Q: How does a binder grip a surface where greasy methionine, valine and proline side chains lie among charged and polar groups? The target is an ADF-H domain-containing protein from Autobranchia, and the binder has 75 residues.

Target: MAQNVQVCEVPQEVVDKLKKFRFRKEKNIAAIMLKVEKKTMKIIIEEEFDDCTIDELQAELPASQPRYLVISYVRHHDDGRVSYPLCFVFSSPVGCHPEQQMMYAGSVLCLIQTLGLTKTFDIRNPEEFDEEWLLQQLGKV

Starting binder: GKEKEKKKEKRKGRRKRKKKLRKYRKILPQDYVDAMYKLHRFLYEKLKASGKYSEEEIEDLADDVIVQAAERLLQ

In silico complex, binder last:
Amino acid sequence: MAQNVQVCEVPQEVVDKLKKFRFRKEKNIAAIMLKVEKKTMKIIIEEEFDDCTIDELQAELPASQPRYLVISYVRHHDDGRVSYPLCFVFSSPVGCHPEQQMMYAGSVLCLIQTLGLTKTFDIRNPEEFDEEWLLQQLGKV
Amino acid sequence: GKEKEKKKEKRKGRRKRKKKLRKYRKILPQDYVDAMYKLHRFLYEKLKASGKYSEEEIEDLADDVIVQAAERLLQ
Repeated sequence: MAQNVQVCEVPQEVVDKLKKFRFRKEKNIAAIMLKVEKKTMKIIIEEEFDDCTIDELQAELPASQPRYLVISYVRHHDDGRVSYPLCFVFSSPVGCHPEQQMMYAGSVLCLIQTLGLTKTFDIRNPEEFDEEWLLQQLGKV
Repeated sequence: GKEKEKKKEKRKGRRKRKKKLRKYRKILPQDYVDAMYKLHRFLYEKLKASGKYSEEEIEDLADDVIVQAAERLLQ
């Protein structure tokens, strides 16, 4: 039985973009912001960010609309290693309309499976999304 | 054997989902409950239109999505 029904369609264009993004060679922080386009009920790329900071990404998150954010992060470990985890953040601010929250929340599982995302995190307000928080979440691994 | 065991697991899963849905409808605000029903209706029509699923499968799939969505919002 199909266990991950697509509430919102994930177009092949988005799948292909995330494949390229996953294997990018650049050693900087980058991100892709995704949203649900209401008219079509499809997941679309709202914006791409190259060579950015987590603070800049926080500022881009709407205070009262949900979003998905896929981040190629640069993590400096205590032993000097550098890694580039691909992080998925679902932002569902408390002030959002319940219909939007339900639609986005219902699409998360299918989306992360379709895009092959494993480091997944939820936030309920944009202010909690900062670099300290992200590092803490990644350290739980 | 395997067919019978598979059917038992499906029924067990369905009972768990229905129980969770009843719980969440009691504890969530009414506008969230309304949103759950609207999403269920949307999924039902979408899955029915696809032609890929039986009525029983549609009900199970839609309920599973609603349960997962509600759980994420409740944290």

A: It has to cover the nonpolar patches without stranding polar groups away from water. Here the binder's second and third helices face the target. All structures and binding outcomes are computer predictions, not laboratory measurements.

Q: Should K38->R in the binder's second helix be considered a gain-of-binding variant?

A: No, predicted binding is neutral. Arginine keeps lysine's salt bridge to target E99, though it nestles against it less. Either positive side chain seems adequate, and the starting design remains the running best.

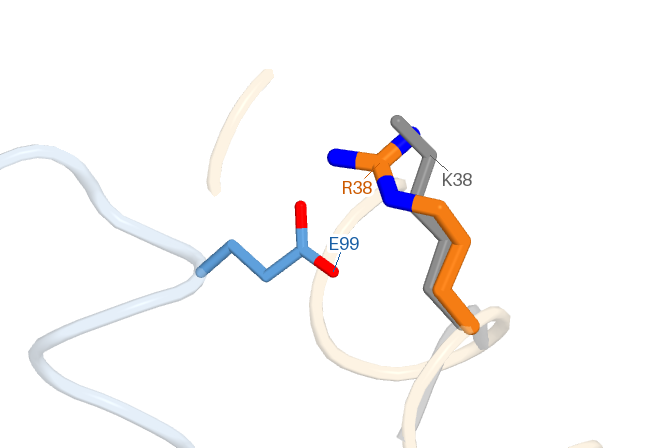
K38->R beside target E99, with the old side chain gray, the new one orange and target residues blue. These views use one predicted model apiece and draw its polar contacts as dashes; the text follows the consensus of the predictions, so the two can differ.

Q: Is the L61->M mutant, in the third helix, worse at binding than the running best?

A: No, they're comparable in the prediction. Leucine touches target M1 and V5, while methionine, also nonpolar, touches only V5. The M1 contact appears dispensable, but the edit is not kept.

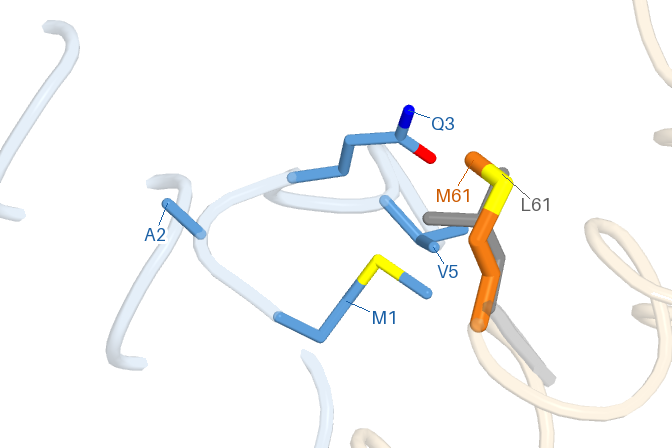
L61->M near target M1, Q3 and V5.

Q: I only have budget for variants that improve binding. Does L61->Q qualify?

A: It qualifies; predicted binding goes up sharply, making this the running best. Glutamine leaves target M1 and only grazes V5, and binder L39 loses target M103, so contacts don't explain the gain. A polar amide may suit the edge of the target's N-terminal loop better than either greasy side chain.

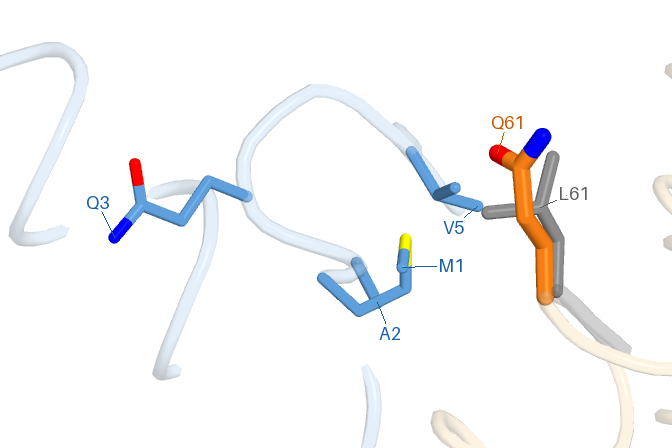
L61->Q near target M1, Q3 and V5.

Q: Tell me plainly whether L73->K helps or harms binding.

A: It harms predicted binding badly. Near the third helix's end, leucine rests against target Q101, M102 and A105, with a backbone hydrogen bond to R124. Lysine merely brushes Q101 and R124, and that bond passes to binder R72. Uncovering the nonpolar patch probably accounts for the loss.

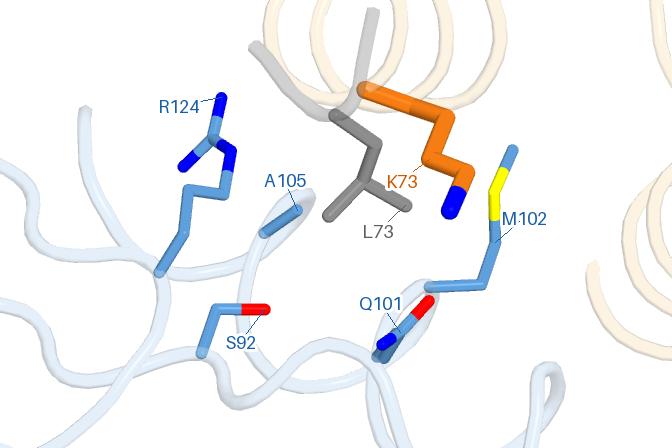
L73->K near target Q101, M102, A105 and R124.

Q: Would D31->I leave the binder binding any differently from the running best?

A: Yes, far more weakly, by prediction. Both side chains touch target P98, so the contacts offer no explanation. Aspartate may suit this spot early in the second helix, where a negative charge can stabilize the helix.

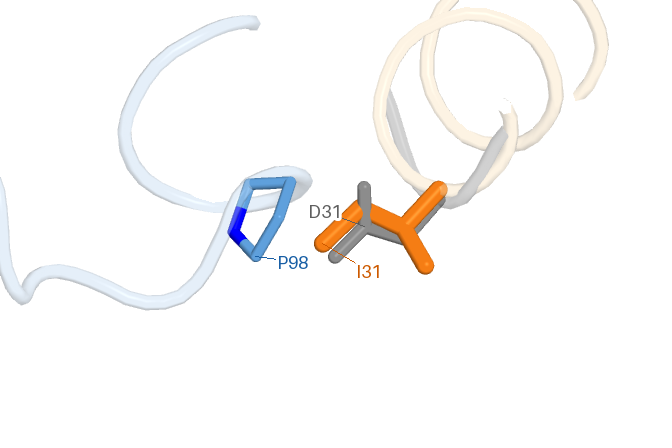
D31->I beside target P98.

Q: If we make A69->R, do we lose affinity?

A: Yes, predicted affinity falls steeply. The third helix's alanine sits against target A105, and with arginine no reliable bound arrangement emerges. A long, charged side chain probably cannot fit where the helices approach so closely.

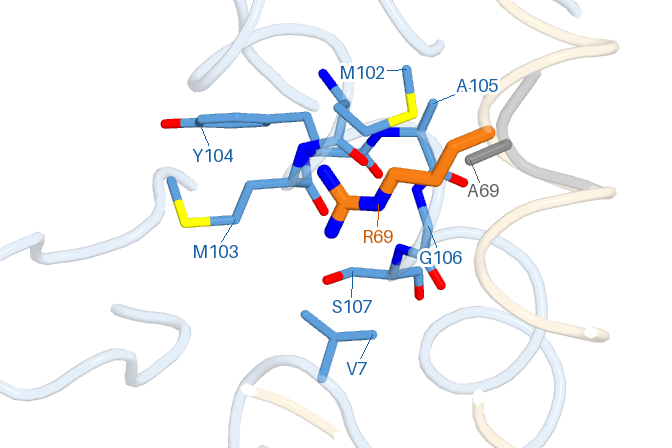
A69->R laid onto the earlier design's pose, near target M102, A105 and G106.

Q: Should L39->K be considered a gain-of-binding variant?

A: No, it is predicted to lose a great deal of binding. Leucine in the second helix lies against target M102, whereas the lysine mutant's placement is uncertain. Burying a charge against methionine is the likely cost.

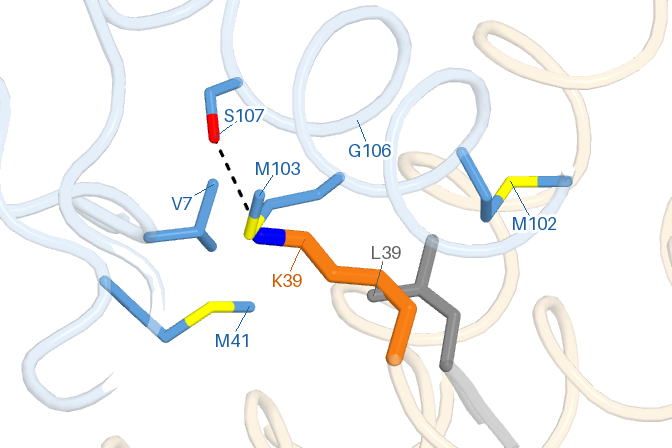
L39->K near target V7, M102 and M103.

Q: Is L73->Y worse at binding than the running best?

A: Yes, it is predicted to be worse. Tyrosine retains target Q101 and the backbone bond to R124 but lets go of M102 and A105. Binder Y32 and I66 pick up M102, while F42 loses target V7. The flat ring apparently fits less well than leucine.

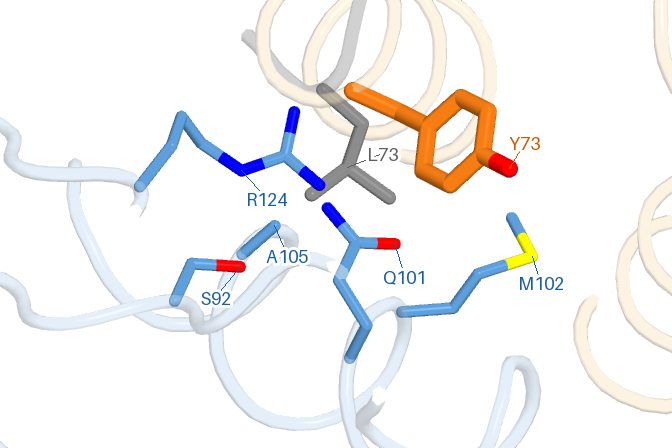
L73->Y near target Q101, M102, A105 and R124.

Q: Does D31->L with A69->S qualify for my budget?

A: It doesn't; computed binding goes down. Leucine has less contact with target P98 than aspartate does. Serine stays against target A105, adds M102 and hydrogen-bonds to its backbone, while binder F42 loses target V7. Neither edit can be blamed alone, though the drop fits the earlier cost of replacing D31.

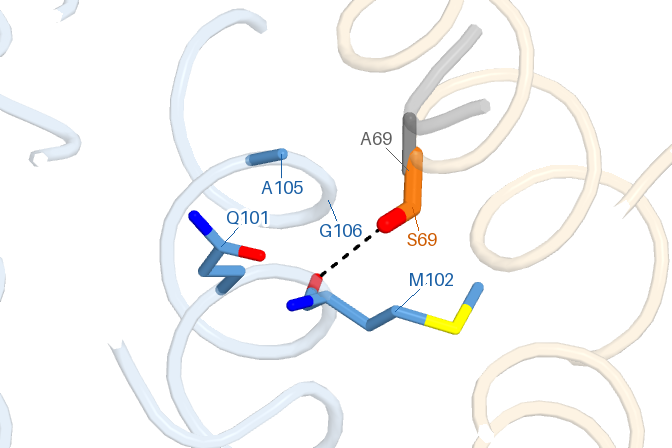
A69->S near target M102, A105 and G106.

Q: Does M36->R with K46->Y help or harm?

A: The pair does severe harm in the prediction, leaving no dependable pose. In the running best's second helix, M36 touches target M102 and K46 hydrogen-bonds to the backbone of target Q6 and V7. Either a charge beside methionine or the loss of lysine's donor group could be responsible.

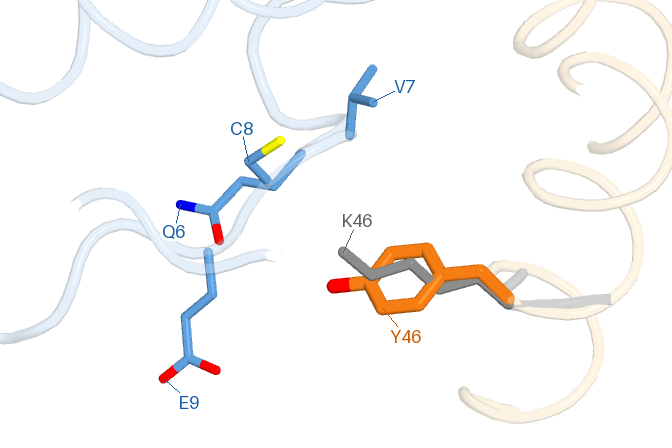
K46->Y laid onto the earlier design's pose, near target Q6, V7 and E9.

Q: Would D64->Q, in the third helix, change binding?

A: Yes, it is expected to bind more strongly, and it joins Q61 in the running best. Neither side chain touches the target steadily, but binder L39, V65 and Q68 gain target M103, V7 and L109, respectively. The effect looks indirect, perhaps through removing a charge or through glutamine's greater liking for helices.

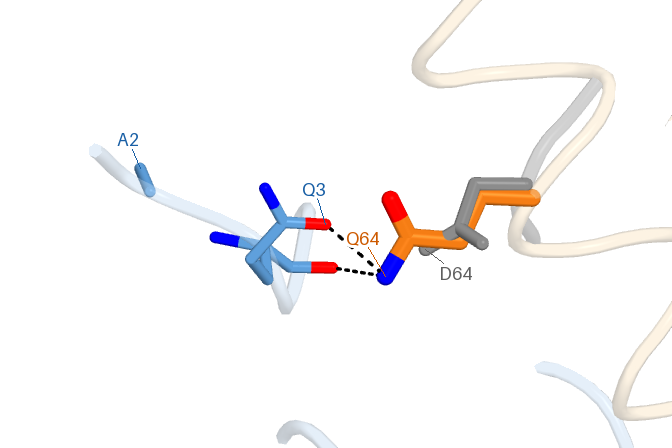
D64->Q near target A2 and Q3.

Q: If we make L47->I and Q68->M, do we lose affinity?

A: No, modelled affinity is kept. In the second helix, isoleucine holds target V5 as leucine does. In the third, methionine retains target L109 and adds G106, but binder K46 and V65 lose their hold on target V7. Gains and losses may cancel, and neither edit is carried forward.

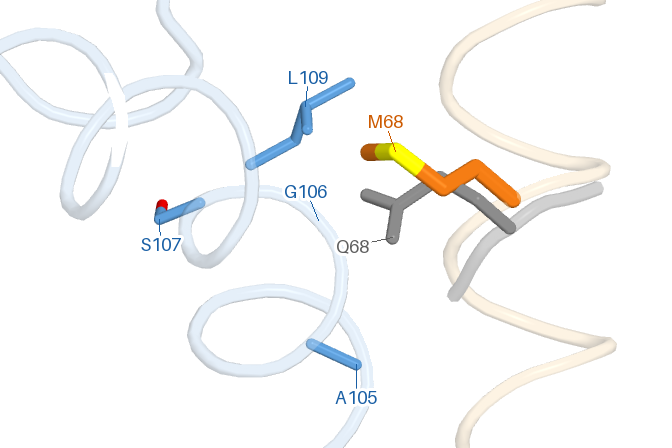
Q68->M near target A105, G106 and L109.

Q: Is Y32->L a gain-of-binding variant?

A: No, computed binding is neutral, so tyrosine stays. Leucine covers target P98 and Q101 from the second helix as tyrosine does, but without the hydrogen bond to Q101. Covering that surface seems to matter more than the bond.

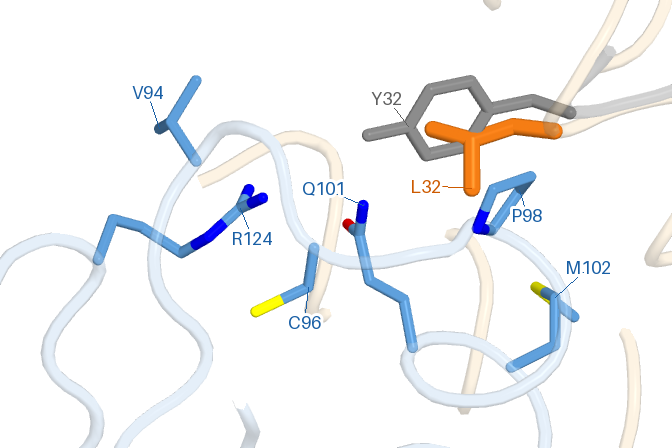
Y32->L near target P98, Q101 and M102.

Q: Is Q68->M with L73->N worse than the running best?

A: Yes, worse in the prediction. Methionine keeps target L109 and reaches M1 and Q3. Asparagine hydrogen-bonds to target Q101 and keeps the backbone bond to R124, yet abandons M102 and A105. That echoes the other leucine replacements, making it the likelier culprit, although it isn't isolated here.

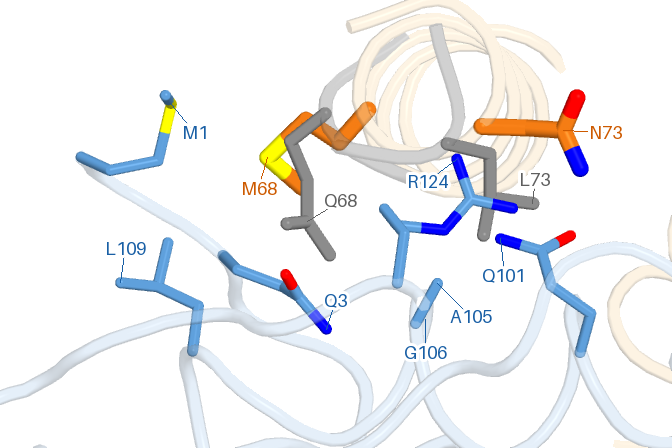
L73->N and Q68->M near target Q3, Q101, A105 and L109.

Q: Does I66->V with Q68->N qualify as an improvement?

A: It qualifies; predicted binding goes up, and both edits enter the running best. Third-helix position 66 has no lasting target contact with either residue. Asparagine keeps target L109 and adds a hydrogen bond to Q3. Binder Q61 now bonds to target N4's backbone, while binder Y53 and Q64 meet target V5 and M1. A firmer hold on the N-terminal loop may explain the gain, with credit belonging to the pair.

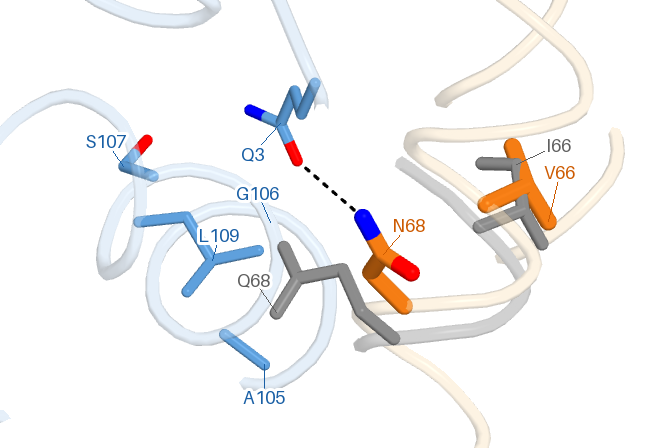
Q68->N and I66->V near target Q3, G106 and L109.

Q: Plainly, does Y32->A with M36->L help or harm?

A: It greatly harms predicted binding, and the bound arrangement becomes uncertain. Alanine is probably too small to cover target P98 and Q101 as tyrosine or leucine can. Branched leucine might also fit target M102 less well than methionine, and the two effects can't be separated.

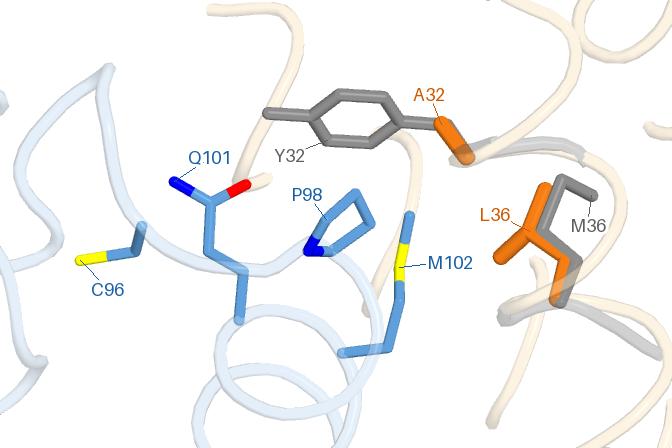
Y32->A and M36->L near target P98, Q101 and M102.

Q: Would L73->Y change binding on the present running best?

A: Yes, it is predicted to bind far more weakly. Tyrosine again keeps target Q101 and R124 while giving up M102 and A105, and binder A69 also loses M102. The apparent misfit persists on this background.

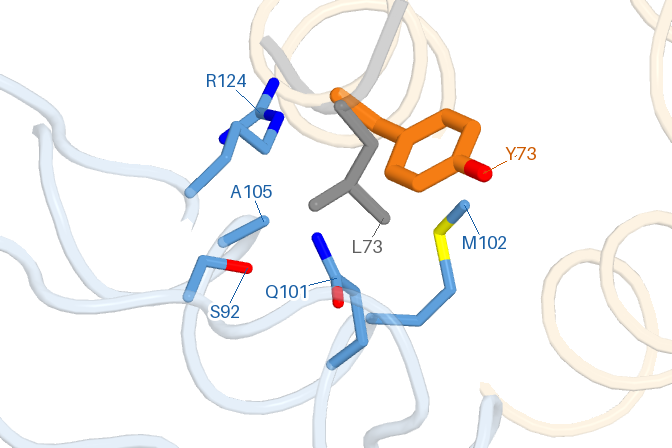
L73->Y near target Q101, M102, A105 and R124.

Q: If we make A35->I, do we lose affinity?

A: Yes, expected affinity falls heavily. Like alanine, isoleucine touches target P98, E99 and M102 from the second helix. However, binder M36, K38 and L39 lose close contact with target M102, E99 and M103, respectively. The extra bulk probably wedges the helices apart, which a new salt bridge from binder K46 to target E9 doesn't offset.

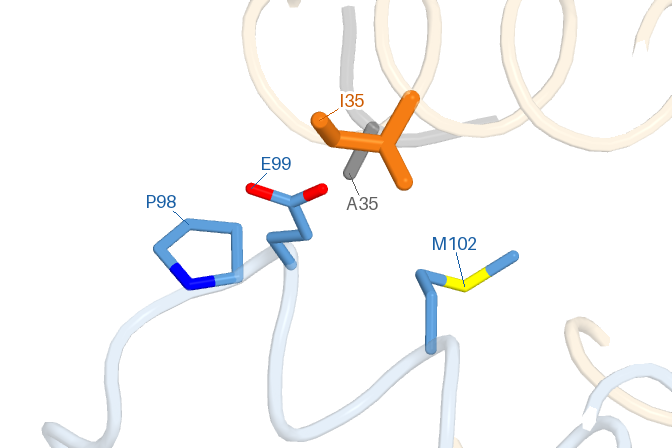
A35->I near target P98, E99 and M102.

Q: Which design is best overall?

A: The one carrying L61->Q, D64->Q, I66->V and Q68->N. It is predicted to bind far better than the start, with a confidently modelled interface.

Final binder: GKEKEKKKEKRKGRRKRKKKLRKYRKILPQDYVDAMYKLHRFLYEKLKASGKYSEEEIEDQADQVVVNAAERLLQ

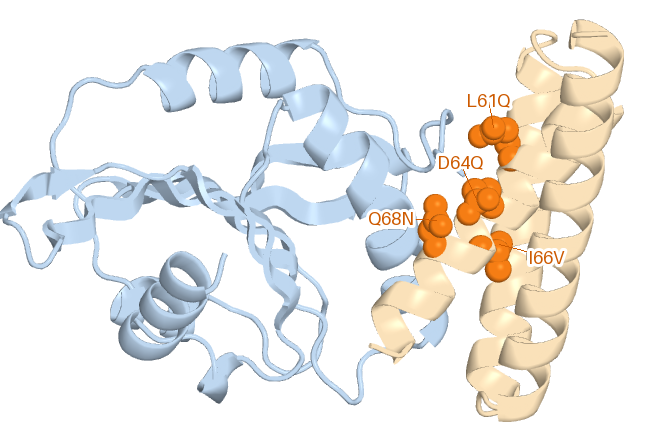
The final complex, with the target pale blue, the binder pale orange and the changed side chains as orange spheres.

Q: What does this target want from a binder?

A: The predictions favor nonpolar cover for the target helix around M102 and A105, supplied by binder M36, L39 and L73. Leucine at 73 outperforms every replacement tried. Small side chains suit binder positions 35 and 69, where the helices meet closely, while position 32 accepts tyrosine or leucine against target P98.

Binder F42, L43, L47 and V65 cover target V5 and V7, and K46 bonds to the neighboring backbone, though none of these is tested alone. At the rim, the predictions favor keeping binder D31, with a positive residue at 38 facing target E99; binder R72 pairs with target D122 but is untested. Along the target's N-terminal loop, they favor neutral amides: Q61, Q64 and, alongside V66, N68.

They disfavor charges on the nonpolar patch, bulk at 35 or 69, a greasy residue at 31, and new hydrogen bonds bought at the expense of contact with target M102 and A105.